Client: The target is the 13 kDa ribonucleoprotein-associated protein from Eremothecium gossypii: MSSTPNPKAFPLADAALTQQILDVVQQASNMRQLKKGANEATKTLNRGISEFIIMAADCEPIEILLHLPLLCEDKNVPYVFVPSRVALGRACGVSRPVIAASITTNDASAIKSQIYAVKDKIETLLI

The starting binder is a 121-residue nanobody: QVQLQESGGGLVQPGGSLRLSCAASGRIDYTALESWFRQAPGKEREFVATATWIFGRIFYADSVQGRFTVSRDNAKNTVYLQMNSLKPEDTAVYYCAILRFADDADFEAYWGQGTQVTVSS

Co-folded model of the target and the binder:
Amino acid sequence: MSSTPNPKAFPLADAALTQQILDVVQQASNMRQLKKGANEATKTLNRGISEFIIMAADCEPIEILLHLPLLCEDKNVPYVFVPSRVALGRACGVSRPVIAASITTNDASAIKSQIYAVKDKIETLLI
Amino acid sequence: QVQLQESGGGLVQPGGSLRLSCAASGRIDYTALESWFRQAPGKEREFVATATWIFGRIFYADSVQGRFTVSRDNAKNTVYLQMNSLKPEDTAVYYCAILRFADDADFEAYWGQGTQVTVSS
Repeated sequence: MSSTPNPKAFPLADAALTQQILDVVQQASNMRQLKKGANEATKTLNRGISEFIIMAADCEPIEILLHLPLLCEDKNVPYVFVPSRVALGRACGVSRPVIAASITTNDASAIKSQIYAVKDKIETLLI
Repeated sequence: QVQLQESGGGLVQPGGSLRLSCAASGRIDYTALESWFRQAPGKEREFVATATWIFGRIFYADSVQGRFTVSRDNAKNTVYLQMNSLKPEDTAVYYCAILRFADDADFEAYWGQGTQVTVSS
């Protein structure tokens, strides 16, 4: 499903990348490598423990999230928008919408290769 | 619970300026966003500006970018919206709001009462 994109929600993952991102989010939640919510995502960036940040493009107003791209750029952390906050919420394991989430660093993680594969794809969007 | 009171609205000619104030009674979490919205007659409430004080960043709707400026006086616990180069389409009731993120939700908004701004000849 596609939504009307907000041009400020850049970069927006296509459908295939979105599904890959949401799968990793769900796995990260199971591995306790996920922080959900814009405040928690901000904290992981300030603490230097974020691998990448996911945001929802259908957040209205989108501007309440826009400090996150700037902080990510300052901390050299990849970031990406997915179309639906409802879908992001489900991937996070909650029944309510989630507008931002952070995949956290764990060098010993069983899903490290999957996280890095997604991170690499996100980085190509940010060029 | 925080209470918000806007002031400074009024009638102004096109091209003029006006400064709105939003005084808060009560403590505001440093992670909350202090925001301005407006509602013109017959229209939905629309976003004007939001300030992320933890990062010193302020984001504006495209329609007001470059004309409106948000600032804060921490001693007075008051947020200001400086509106320059006003146009008739800026006519609206202006609301300040505190937006707070919740872990499992989009955000919660706590609204002031609103102040009328009218831009006409």

How does it sit?

Consultant: Every structure and binding outcome here is a computer prediction, not a measurement. Numbering is sequential along each chain, with no antibody scheme.

The binder's CDR2, including Phe55, Arg57 and Phe59, lies against target helix residues Thr42, Glu63, Leu66, His67 and Leu70. In CDR3, Phe101 reaches target Ala38, Asn39, Ile64 and Ile99, while Phe107 meets Pro61 and Ile64. Framework Phe37 and Phe47 also cover target Pro61, and binder Tyr60 and Asp62 hold target Lys8 by a backbone hydrogen bond and a salt bridge. This design is the first baseline.

Client: What does Arg57Gln/Phe59Tyr do in CDR2?

Consultant: It ranks worse, so the baseline stays. Gln57 touches target Leu70 as arginine does. Tyr59 adds a hydrogen bond to the target's Leu66 backbone but gives up His67 and Leu70. That lost packing may outweigh the bond, though either change could be responsible.

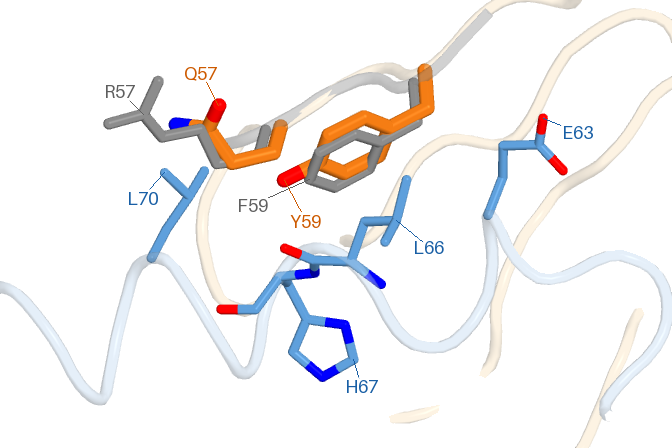
Arg57Gln/Phe59Tyr near target Glu63, Leu66, His67 and Leu70, with old side chains gray, new ones orange and target residues blue. Throughout, dashed lines are the polar contacts of just the one model drawn; the text goes by what most predictions agree on, which may be fewer bonds.

Client: And Arg57Tyr/Ala102Leu?

Consultant: Predicted affinity rises, and this mutant becomes the baseline. Tyr57 keeps target Leu70 and adds His67, plausibly because a flat ring covers them better than a flexible, charged chain. In CDR3, Leu102 grazes target Arg96, where alanine has no lasting contact. The credit cannot be divided between them.

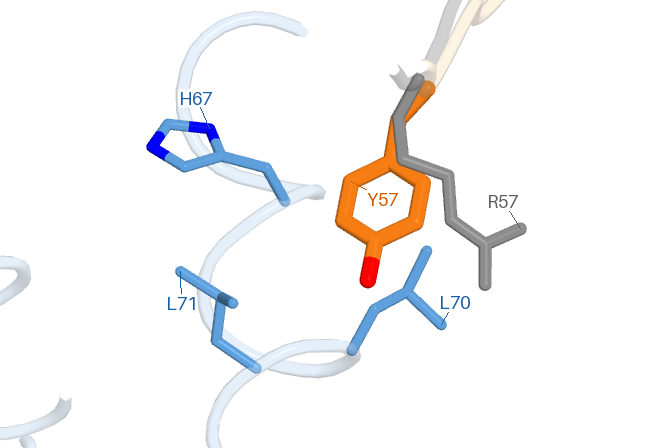
Arg57Tyr beside target His67, Leu70 and Leu71.

Client: What about Ala105Gly in CDR3?

Consultant: The calculation strongly favors it, and it joins the baseline. Alanine only brushes target Pro97, Val98 and Ile99, whereas Gly105 forms a backbone-to-backbone hydrogen bond with Ile99. Removing the methyl group probably lets the loop approach more closely or adopt a shape that alanine resists.

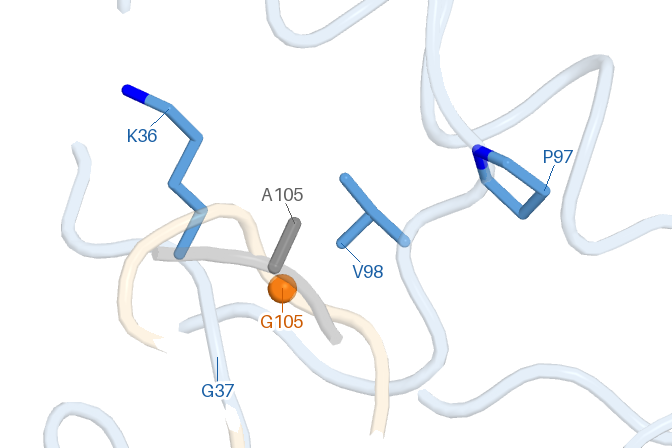
Ala105Gly with target Lys36, Gly37, Pro97 and Val98.

Client: How does Thr52His/Gly105Phe fare?

Consultant: Predicted affinity falls, and neither change is kept. In CDR2, Thr52 simply rests on target His67; histidine adds packing on Ile64 and hydrogen bonds to His67 and the Glu63 backbone. But Phe105 trades the Ile99 backbone bond for contact with target Arg96, and binder Asp103 ends up near the like-charged target Glu40. The CDR3 disturbance may outweigh whatever histidine offers.

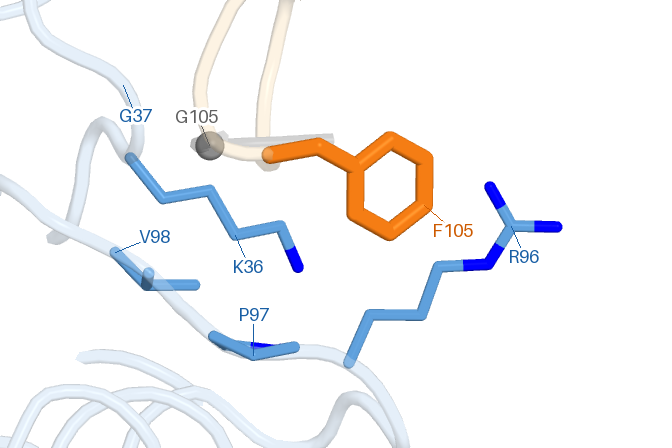
Gly105Phe with target Lys36, Gly37, Arg96, Pro97 and Val98.

Client: What happens with Phe55Leu/Phe107Pro?

Consultant: That mutant ranks far worse than the baseline. Phe55 sits against target Thr42 and His67, while leucine only skims them and Asn46. Pro107 loses phenylalanine's contact with target Ile64 and finds no steady replacement. Binder Tyr60 also loses its bond to target Lys8, and Phe101 leaves His67. Removing two rings at once probably leaves too little surface in contact.

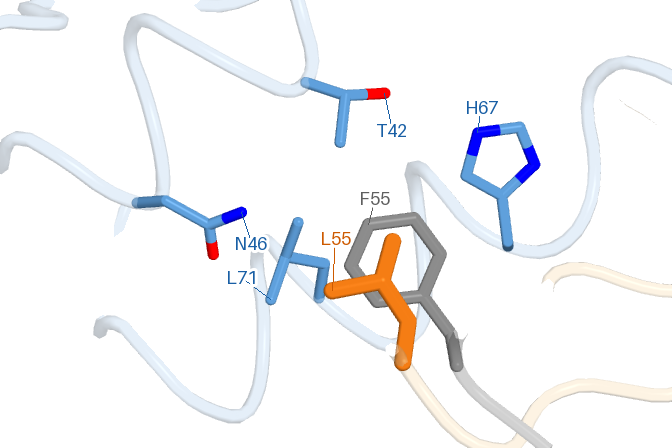
Phe55Leu near target Thr42, Asn46, His67 and Leu71.

Client: And Thr52Gln/Leu99Arg?

Consultant: It is computed to be highly unfavorable. Gln52 still meets target His67, and Arg99 in CDR3 presses on target Ile64, which leucine hardly reaches. Binder Thr31, Leu33 and Phe55 gain contacts with target Thr42, His67 and Asn46, respectively, but Phe55 and Phe101 both leave His67, and the Tyr60 bond goes. A charge against hydrophobic Ile64 may be costly, though arginine is not tested alone.

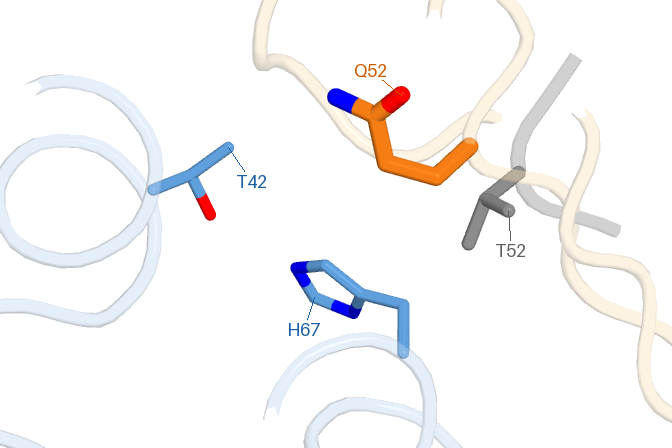
Thr52Gln beside target Thr42 and His67.

Client: What about Tyr57Asp/Asp103Glu?

Consultant: Predicted affinity decreases. Asp57 makes only glancing contact with target His67 and Leu70, which tyrosine covers. In CDR3, either acid at 103 just brushes target Lys36. The likelier cause is therefore position 57, where a short, charged side chain is a poor partner for a leucine.

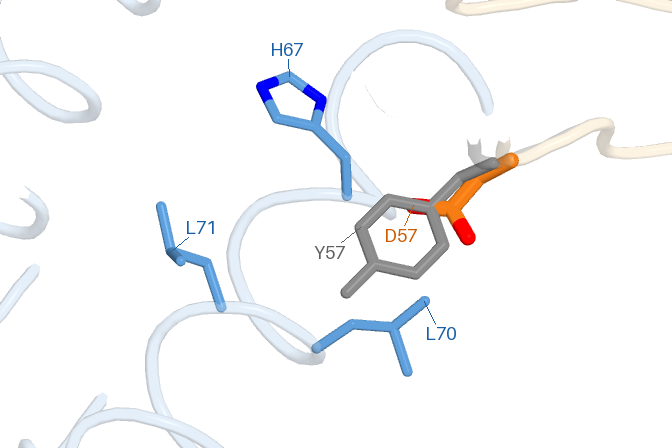
Tyr57Asp near target His67, Leu70 and Leu71.

Client: What does Phe59Leu do alone?

Consultant: The calculation strongly disfavors it. Phe59 spans target Glu63, Leu66, His67 and Leu70, and leucine retains only Leu66. Binder Thr50 also loses target Glu63, and Tyr60 its bond to Lys8. Hydrophobicity alone seems insufficient: the broad ring apparently bridges the helix turns and steadies its neighbors.

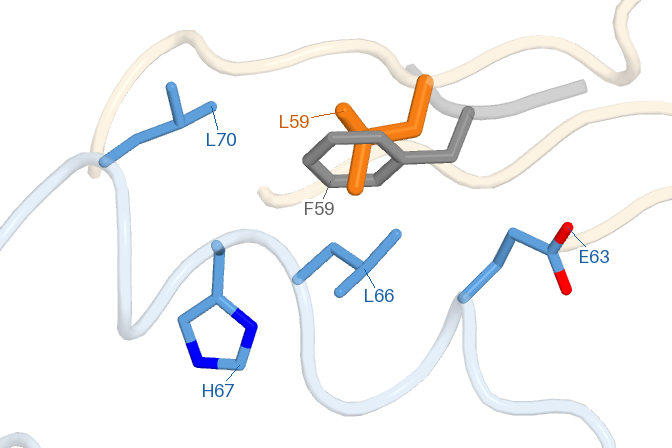
Phe59Leu with target Glu63, Leu66, His67 and Leu70.

Client: How about Phe55Tyr/Asp104Ser?

Consultant: This mutant ranks better and becomes the baseline. Tyr55 preserves the packing on target Thr42 and His67 and adds a hydrogen bond to Asn46, a natural partner for a hydroxyl. In CDR3, Ser104 gives up aspartate's salt bridge with target Arg96 and lightly touches Lys36, Val94, Arg96, Pro97 and Val98. Binder Phe107 gains target Ile99. Either the new bond or a better-seated loop could explain the gain.

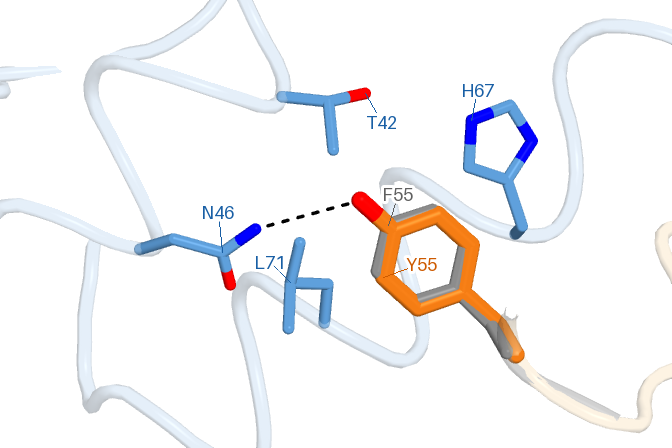
Phe55Tyr beside target Thr42, Asn46, His67 and Leu71.

Client: And Leu99Phe?

Consultant: Predicted affinity falls. The ring reaches target Pro61 and Ile64, where leucine only grazes Ile64, and binder Thr31 gains a hydrogen bond to target Asn39. However, binder Phe47 loses Pro61, Phe59 loses Glu63, and Tyr60 loses its Lys8 bond. Extra bulk here seems to displace existing contacts, which would also fit the arginine mutant.

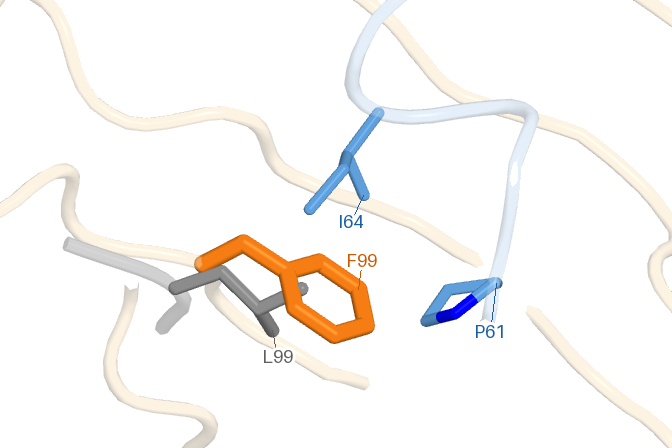
Leu99Phe beside target Pro61 and Ile64.

Client: What comes of Tyr57Gln/Phe59Ile?

Consultant: Predicted affinity decreases sharply. Gln57 only skims target His67 and Leu70, and Ile59 keeps Glu63 and Leu66 but lets go of His67 and Leu70, so neither position now covers that pair. The binder's Thr50 and Tyr60 contacts vanish as they do with Phe59Leu, suggesting that position 59 accounts for at least part of the loss.

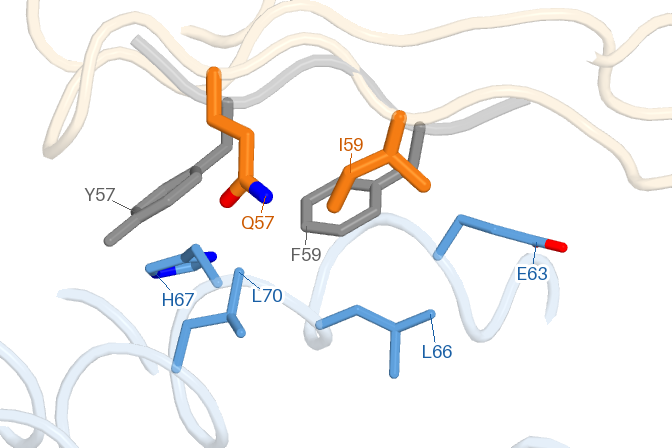
Tyr57Gln/Phe59Ile with target Glu63, Leu66, His67 and Leu70.

Client: What about Ser104Thr/Asp106Ser in CDR3?

Consultant: The pair is computed to be unfavorable. Thr104 settles on target Arg96 in place of serine's scattered light contacts, while Ser106 brushes target Pro97 and Ile99 just as aspartate does. Binder Phe107 loses target Ile99. Threonine's branch might shift the loop, but the contacts give no firm explanation.

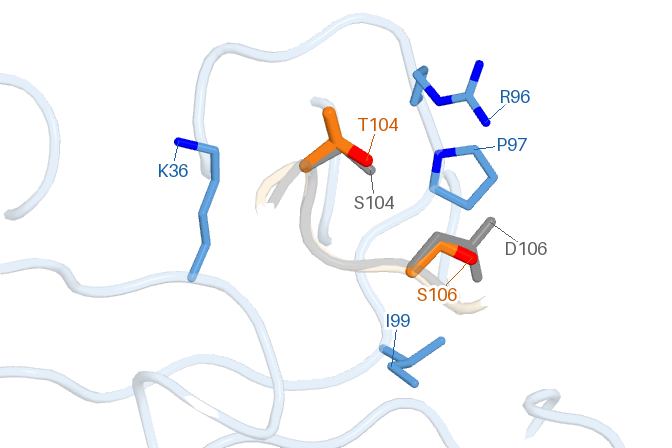
Ser104Thr/Asp106Ser near target Lys36, Arg96, Pro97 and Ile99.

Client: And Tyr57Phe?

Consultant: It ranks about the same, and the baseline keeps tyrosine. Both rings lie on target His67 and Leu70, so the hydroxyl appears to contribute little here.

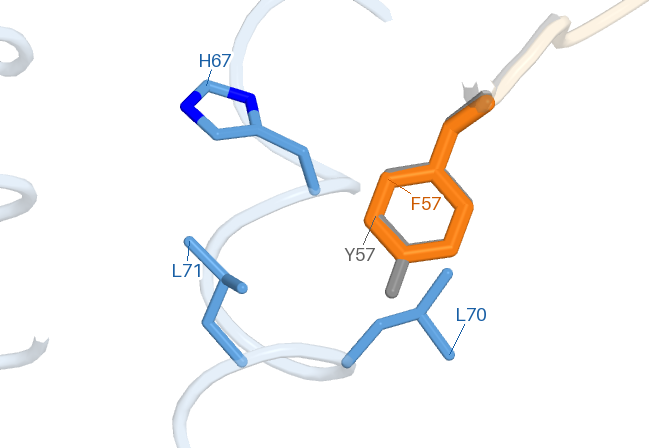
Tyr57Phe beside target His67, Leu70 and Leu71.

Client: What does Gly105Met do?

Consultant: It ranks far worse. Methionine lies against target Arg96, and glycine's backbone bond to target Ile99 disappears. Binder Phe101 loses target His67 and Phe107 loses Ile99, and a new salt bridge from binder Asp106 to target Arg85 does not make up the difference. Alanine, phenylalanine and methionine all lack the backbone bond, suggesting that this loop arrangement leaves no room for a side chain.

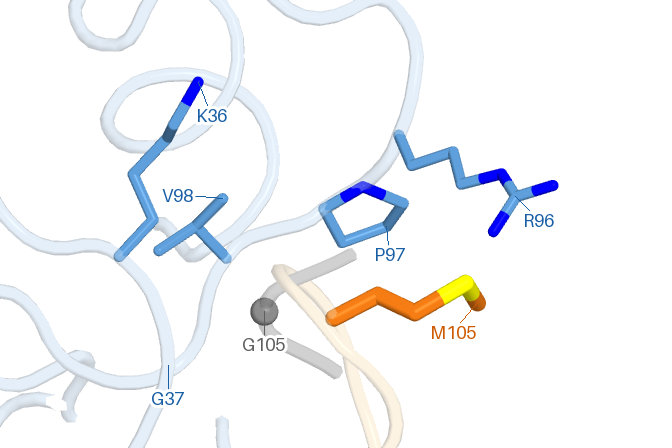
Gly105Met with target Lys36, Gly37, Arg96, Pro97 and Val98.

Client: How does Phe101Thr/Asp106Val fare?

Consultant: The calculation disfavors it by a wide margin, and the binder shifts on the target. Thr101 hydrogen-bonds to target Ala38 and Asn39 and touches Gly37 and Ile99, but abandons phenylalanine's contacts with Ile64 and His67. Val106 grazes target Arg96 instead of Pro97 and Ile99. Binder Asp29 gains a salt bridge to target Lys43, and Thr31 meets Asn39 and Thr42. Yet the Tyr60 and Gly105 bonds go, along with Phe107's hold on target Ile99. The Phe101 ring probably anchors the pose, though valine may share the blame.

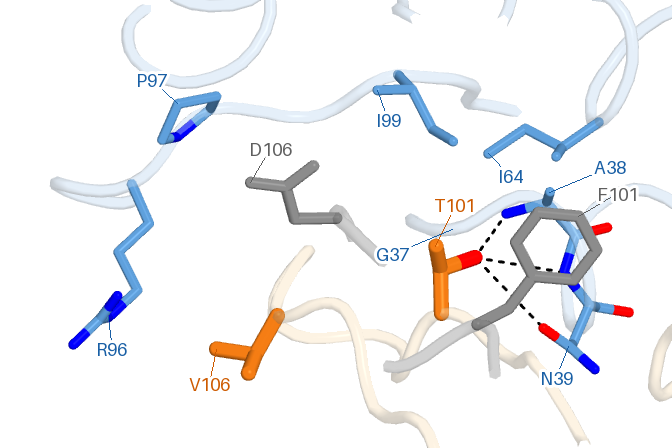
Phe101Thr/Asp106Val with target Gly37, Ala38, Asn39, Ile64, Arg96, Pro97 and Ile99.

Client: Which design is best overall?

Consultant: The baseline carrying Phe55Tyr/Arg57Tyr/Ala102Leu/Asp104Ser/Ala105Gly ranks far better than the start, and its interface is predicted with confidence. Its sequence is: QVQLQESGGGLVQPGGSLRLSCAASGRIDYTALESWFRQAPGKEREFVATATWIYGYIFYADSVQGRFTVSRDNAKNTVYLQMNSLKPEDTAVYYCAILRFLDSGDFEAYWGQGTQVTVSS

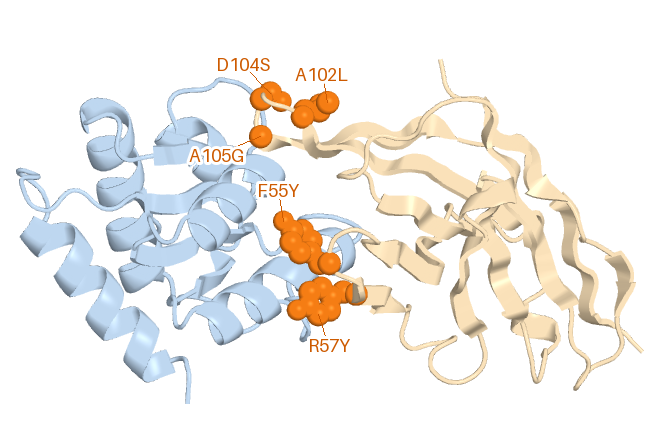
The final complex, with the target pale blue, the binder pale orange and side chains that differ from the start as orange spheres.

Client: So what does this target want from a binder?

Consultant: The predictions favor aromatic rings around target His67: phenylalanine at binder position 59 spanning Glu63 to Leu70, tyrosine or phenylalanine at 57 over Leu70, and tyrosine at 55 within reach of Asn46. In CDR3 they favor glycine at 105 for the backbone bond to target Ile99, with Phe101 and Phe107 covering Ile64 and Ile99. Serine at 104 and leucine at 102 appear in favored mutants but are never tested alone. The best design also retains the framework contacts with target Pro61 and Lys8.

The predictions argue against a side chain at binder position 105, extra bulk at 99, and smaller replacements for the interface rings. New hydrogen bonds or salt bridges do not rescue the mutants that give up this packing.